Edits to a minibinder against Caenorhabditis CBR-TTR-21

The target was the Caenorhabditis protein CBR-TTR-21.

Target sequence: MTSTTTILFISVFAFAQLTDAVLNTVGSAQTISVTGRLICQGQPARNVLVKMYEDGTIWDSKLDSTKTSNDGTFRVSGSYTKIFTLDPKVNIYHKCNYNGLCSKKVTINIPDYAVASGRGSSTNYDIGTLNLANQFSGETTDCIH

Starting binder sequence: NIKIKIKKYKDDDDDEEIELKDDKDIKKNYKRLREYAEKNGDDKDDNIDYKIEVARDGSGKPAKTYEFKAKDLKKQVEKILQ

Every structure and binding outcome reported here came from computational prediction, not measurement.

The first edit, Glu17Tyr, replaced a glutamate in binder strand 2 that formed salt bridges with target Lys51 and Lys62, hydrogen-bonded to target Tyr53 and paired with the Lys62 backbone. Versus the starting design, the variant was predicted to bind far worse. No reliable binding arrangement emerged, possibly because a bulky, neutral ring could not replace the carboxylate linking the lysines.

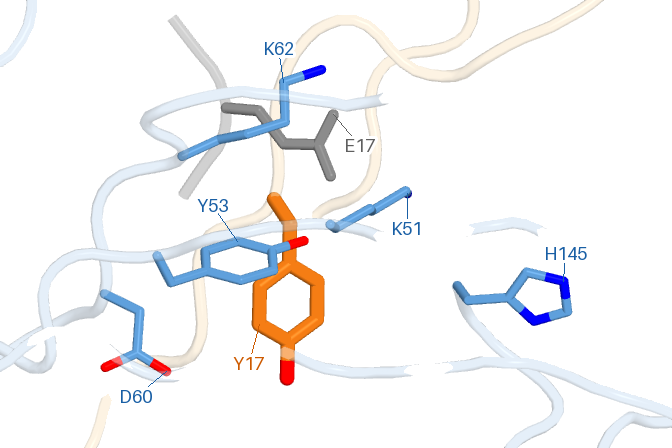
Glu17Tyr near target Lys51, Tyr53 and Lys62, with the old side chain gray, the new one orange and target residues blue. The close-ups each come from a single predicted structure, whose polar contacts are dashed; the text counts only contacts that most of the models share.

Lys21Tyr changed a binder loop residue that formed salt bridges with target Asp55 and Asp60, bonded to the Gly56 and Ile58 backbones and lay against Thr57 and Ile58. Carrying this edit, the binder formed a far weaker predicted interaction than the starting design. Its placement was uncertain, suggesting that the acidic target loop needed a positive partner.

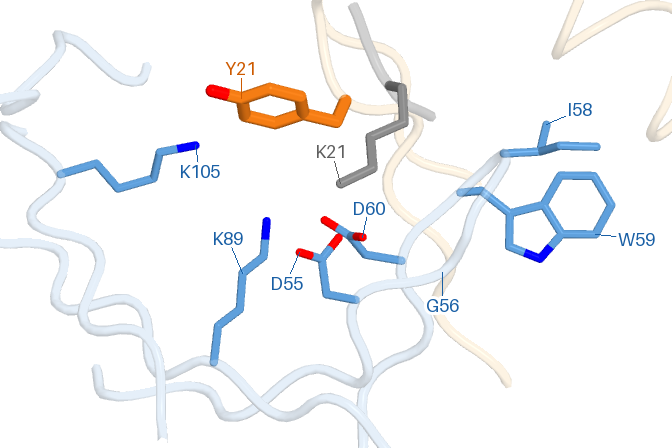
Lys21Tyr near target Asp55, Ile58 and Asp60.

Glu17Gln substituted an amide for the carboxylate that engaged target Lys51, Tyr53 and Lys62. The variant lost much of the starting design's predicted affinity and had no dependable pose. Since glutamine is close to glutamate in size, the missing charge was the likely cause.

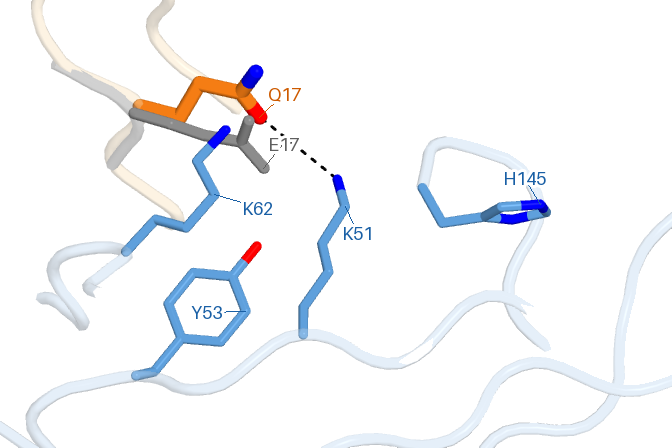
Glu17Gln near target Lys51, Tyr53 and Lys62.

Glu53Tyr replaced a glutamate in binder strand 3 that rested against target Ile144. The variant was expected to bind more avidly than the starting design, and became the best design so far. The tyrosine also contacted Ile144, and its ring probably suited that nonpolar side chain better than a charged group had.

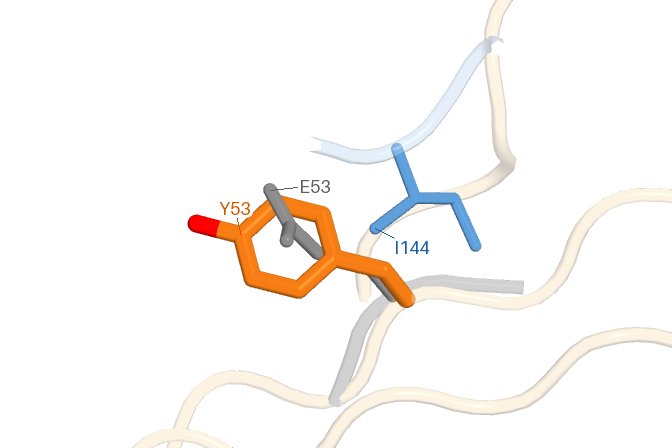
Glu53Tyr beside target Ile144.

Lys3Val, Leu20Tyr and Val54Ser were made together on this new background. Binder Lys3, in strand 1, had formed a salt bridge with target Asp142 and touched Ile144; binder Leu20 had lain against target Trp59, and binder Val54 had grazed target Ile144. The edits left a far weaker predicted binder. Val3 and Tyr20 kept the nonpolar contacts, but the salt bridge disappeared, Ser54 had no lasting partner, and binder Tyr36 left Trp59. No single edit could be blamed.

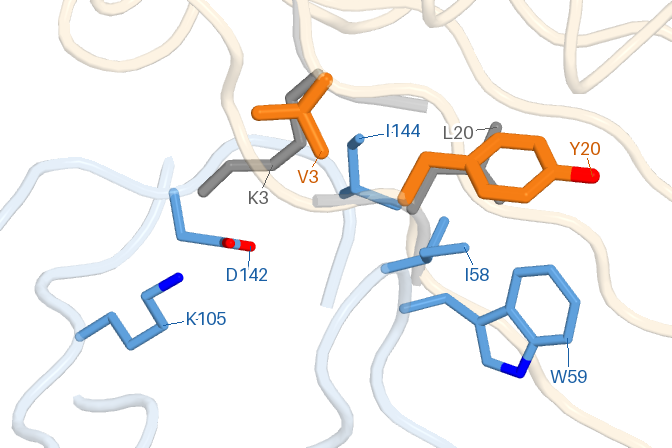
Lys3Val and Leu20Tyr near target Trp59, Asp142 and Ile144.

Glu17Gln was then tried in the design carrying Glu53Tyr, where binder Glu17 still bridged target Lys51 and Lys62. With the edit in place, predicted binding fell sharply. The complex was again poorly defined, consistent with a continued need for negative charge there.

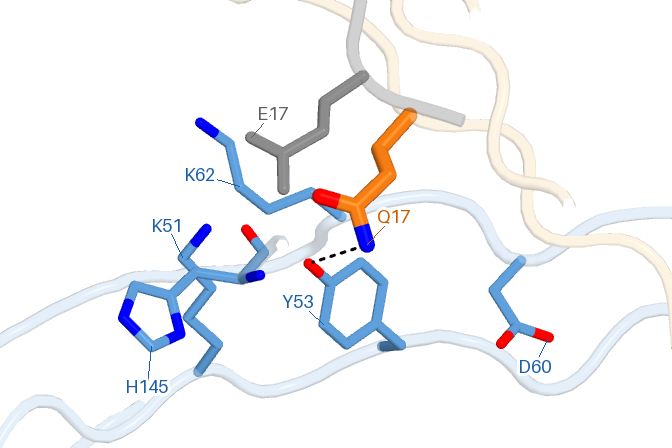
Glu17Gln near target Lys51, Tyr53, Asp60 and Lys62.

Lys21Glu reversed the charge facing target Asp55 and Asp60. Versus the best design so far, the variant was predicted to bind far worse. Glu21 made no persistent contact, and the binder shifted, with strand 1 forming new bonds to target Thr141, Asp142 and His145. Repulsion from Asp55 and Asp60 plausibly drove the rearrangement.

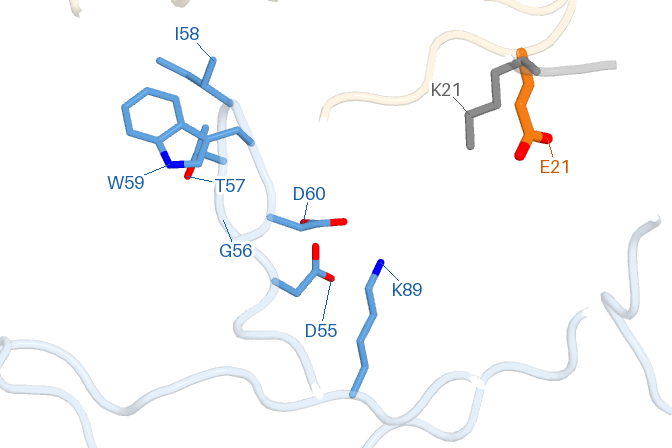
Lys21Glu near target Asp55, Asp60 and Lys89.

Lys21Tyr was also repeated on the Glu53Tyr background, replacing the lysine held by target Asp55 and Asp60. Carrying it, the binder formed a weaker modelled interaction than the best design so far. Tyr21 found no stable partner, and binder Glu19 lost its salt bridge to target Lys105. A new hydrogen bond from binder Arg32 to the target Ile58 backbone apparently did not compensate.

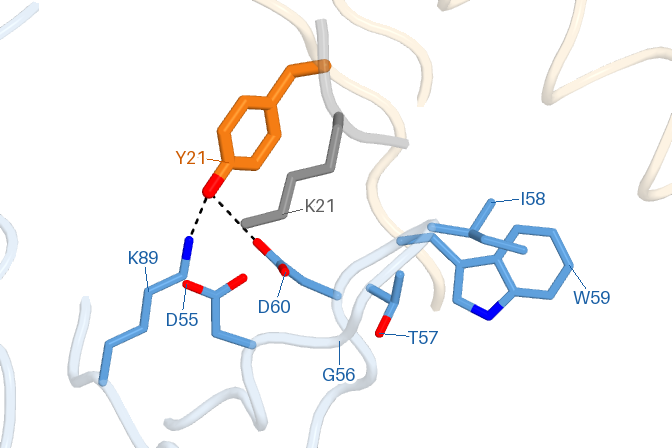
Lys21Tyr near target Asp55, Thr57, Ile58 and Asp60.

Another variant combined Glu17Tyr, Arg32Phe and Ala55Trp. In the binder, Glu17 had bridged target Lys51 and Lys62, Arg32 in helix 1 had brushed target Ile58 and Trp59, and Ala55 in strand 3 had touched target Ile144. The variant lost a great deal of predicted affinity and could not be placed reliably. Glu17Tyr had done the same alone, so it may have sufficed, leaving the other edits' effects unknown.

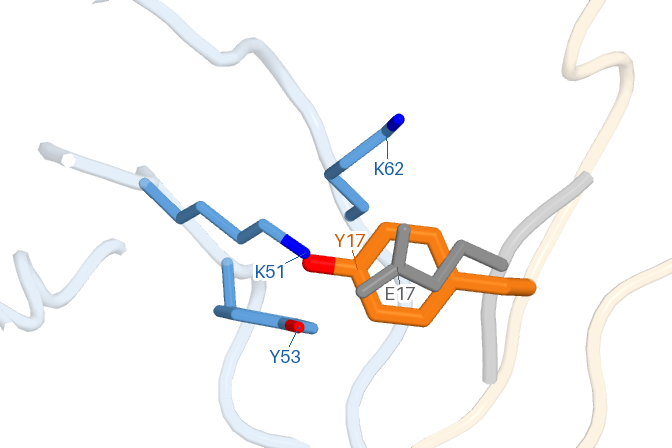
Glu17Tyr near target Lys51, Tyr53 and Lys62, with the variant laid onto the earlier design's pose.

Ile18Lys changed a strand 2 residue that lay against target Trp59 and Ser61. The variant was expected to bind more avidly than the best design so far, and the edit was carried forward. Lys18 kept the Trp59 contact and hydrogen-bonded to Ser61. Binder Ile6 and Lys21 gained contact with Trp59, and binder Leu20 with target Ile58, although salt bridges to target Asp142 and Lys105 were lost. Lysine probably fitted because it offered the ring a hydrocarbon stem while bringing positive charge near target Asp60.

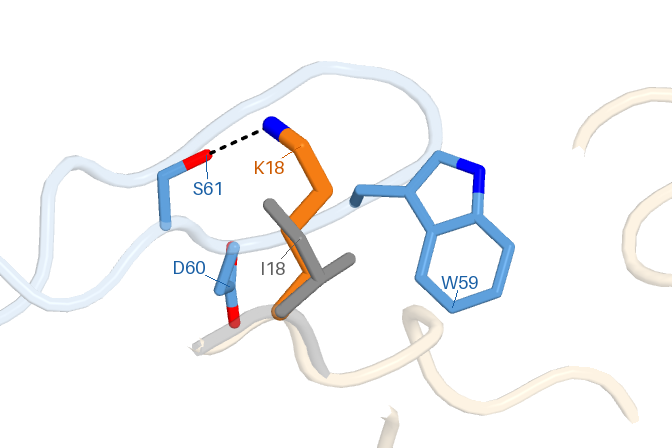
Ile18Lys near target Trp59, Asp60 and Ser61.

Lys18Glu, Glu19Val and Ala63Ser came next. Binder Lys18 had engaged target Trp59 and Ser61, binder Glu19 had paired with the target Asp60 backbone near Asp142, and binder loop residue Ala63 had touched target Ile144. The edits left a weaker predicted binder than the best design so far. Glu18 kept its neighbors but not the hydrogen bond, Val19 added contact with target Tyr53, and Ser63 lost Ile144. Their separate contributions were unresolved.

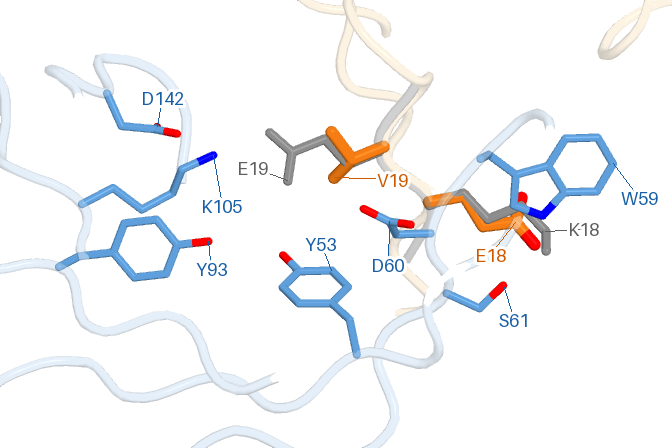
Glu19Val and Lys18Glu near target Tyr53, Trp59, Asp60 and Ser61.

Ile4Arg replaced a strand 1 residue that had only marginal contact with target Trp59 and Ile144. With it in place, predicted binding fell steeply, and no credible complex formed. The interface contacts did not explain this, though a charged side chain may have disturbed the binder's own fold.

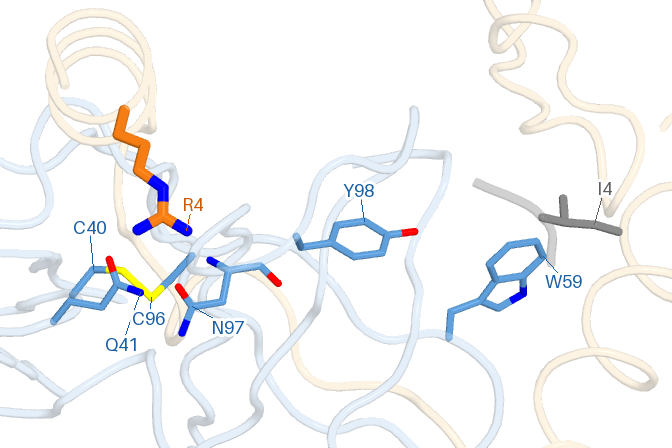
Ile4Arg near target Gln41, Trp59 and Tyr98, with the variant laid onto the earlier design's pose.

Glu17Gln was tested in the design carrying Ile18Lys, again altering the partner of target Lys51, Tyr53 and Lys62. Versus the best design so far, it was predicted to bind worse. Gln17 retained backbone pairing and packing with Lys62 but lost the salt bridges and the hydrogen bond to target Tyr53, suggesting that the carboxylate contributed beyond the strand pairing.

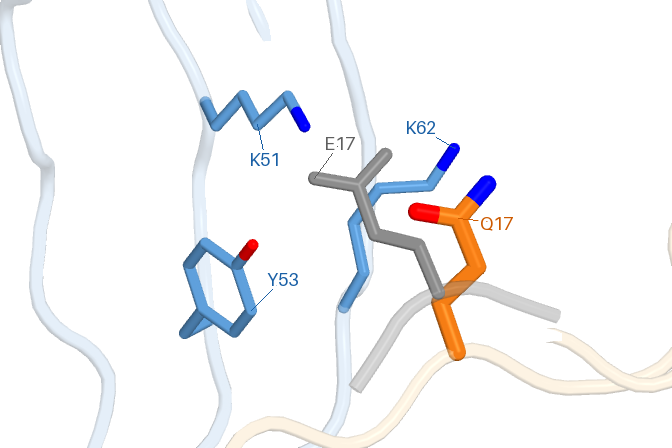
Glu17Gln beside target Lys51, Tyr53 and Lys62.

Glu19Ser shortened the strand 2 residue that paired with the target Asp60 backbone and lay near the similarly charged Asp142. Carrying it, the binder formed a predicted interaction that roughly matched that of the best design so far, and the edit was not kept. Backbone pairing persisted and the like-charge contact disappeared, while binder Tyr36 lost target Trp59. The glutamate side chain seemed to offer little net benefit.

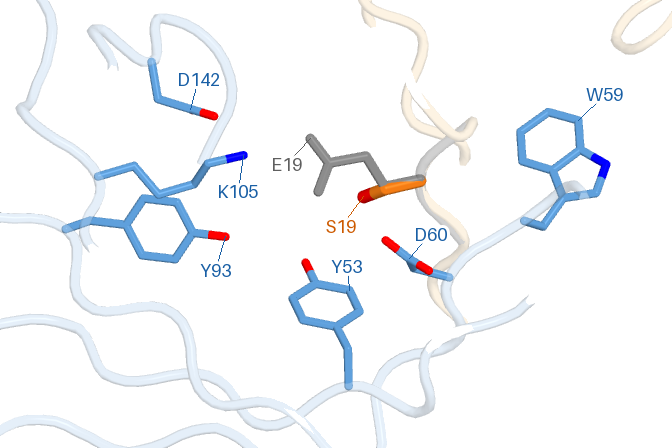
Glu19Ser near target Tyr53, Asp60 and Asp142.

Asp57Asn neutralized a binder loop residue that skimmed target Thr141. The variant kept about the same predicted affinity and was not carried forward. Asn57 touched Thr141 just as lightly, so this peripheral negative charge probably mattered little.

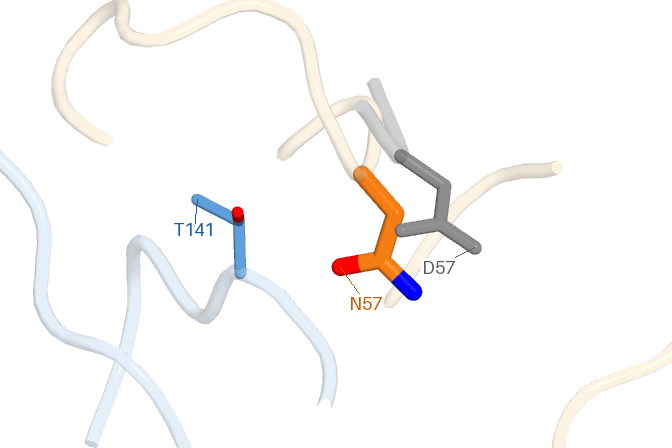
Asp57Asn beside target Thr141.

Lys18Glu was then made alone, replacing the lysine that lay on target Trp59 and bonded to Ser61. The variant was expected to bind less avidly than the best design so far. Glu18 preserved both interactions, so lost contacts did not explain the decline. Charge was the likelier cause, given the nearby target Asp60.

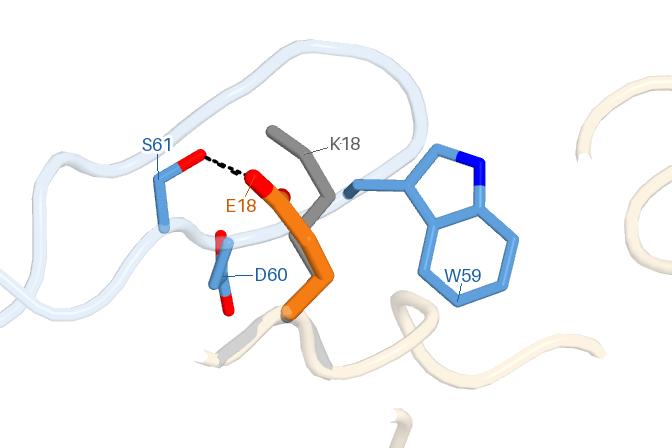
Lys18Glu near target Trp59, Asp60 and Ser61.

Ile4Leu, Lys21Asn and Arg32Met were combined. In the binder, Ile4 had grazed target Trp59 and Ile144, Lys21 had bridged target Asp55 and Asp60, and Arg32 had rested on target Ile58. The edits left a far weaker predicted binder. Leu4 stayed marginal and Met32 kept Ile58, while Asn21 bonded to the target backbone from Gly56 to Ile58 without salt bridges. Their loss was a plausible cause, although this variant did not isolate it.

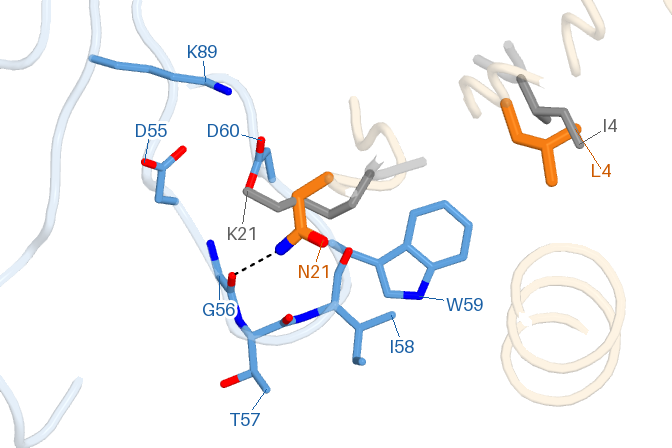
Lys21Asn and Ile4Leu near target Asp55, Ile58, Trp59 and Asp60.

Lys3Glu, Glu19Val and Asp57Lys were also combined. Binder Lys3 had touched target Ile144 near target Lys105, binder Glu19 had paired with target Asp60 near Asp142, and binder Asp57 had skimmed target Thr141. With these edits in place, predicted binding rose, and all were carried forward. Glu3 kept Ile144 and bonded to the target Cys143 backbone despite lying near Asp142. Val19 kept its backbone pairing and met target Tyr53, while Lys57 remained peripheral. Binder Lys5 exchanged its bond to target Tyr53 for one to the Ile144 backbone and reached target His145. Added packing and relief of the earlier repulsions may have helped, but no edit could be credited alone.

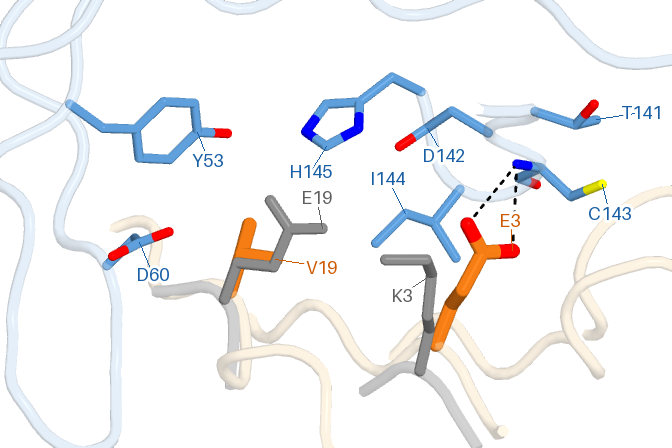
Glu19Val and Lys3Glu near target Tyr53, Asp60, Asp142, Cys143 and Ile144.

Lys21His replaced the lysine that bridged target Asp55 and Asp60 and lay along the residues between them. Versus the best design so far, the variant was predicted to bind far worse. His21 hydrogen-bonded to Asp55 and still touched target Thr57 and Ile58, but formed no salt bridges, and binder Glu3 and Lys5 lost their bonds to the target backbone. Histidine was probably too short and too weakly charged to substitute.

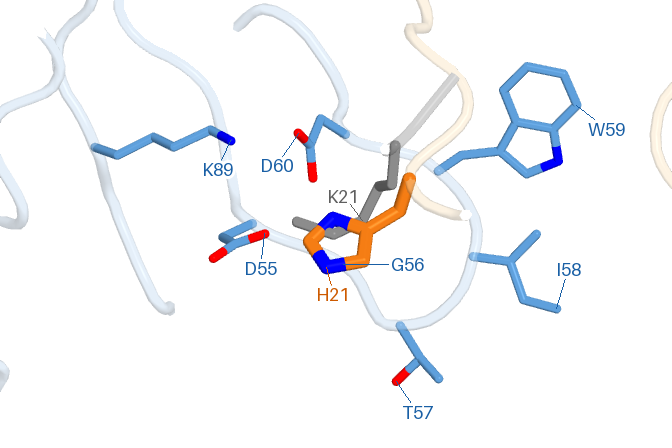
Lys21His near target Asp55, Thr57, Ile58 and Asp60.

The best design overall carried Lys3Glu, Ile18Lys, Glu19Val, Glu53Tyr and Asp57Lys. It had a confidently modelled interface and was predicted to bind far better than the starting design.

Final binder sequence: NIEIKIKKYKDDDDDEEKVLKDDKDIKKNYKRLREYAEKNGDDKDDNIDYKIYVARKGSGKPAKTYEFKAKDLKKQVEKILQ

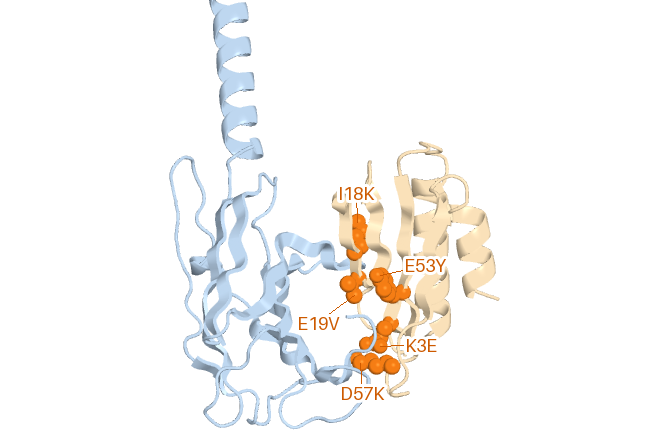
The whole final complex, with the target pale blue, the binder pale orange and side chains that differ from the start as orange spheres.

Overall, the predictions favored a binder strand paired with the target backbone at Asp60 and Lys62 and anchored by complementary charges: binder Glu17 against target Lys51 and Lys62, and binder Lys21 against target Asp55 and Asp60. Between these anchors, position 18 favored lysine over isoleucine or glutamate. Position 19 tolerated serine, while valine there appeared in both an improved and a weakened combination.

The predictions also favored covering the target's exposed nonpolar residues. Target Ile58 and Trp59 were covered by binder residues including Ile6, Lys18, Leu20, Arg32 and Tyr36, and target Ile144 by binder Glu3, Lys5, Ala63 and position 53, where tyrosine outperformed glutamate. The changes to avoid, on this computed evidence, were neutral residues at binder position 17, neutral or acidic residues at 21, negative charge at 18 and arginine at 4.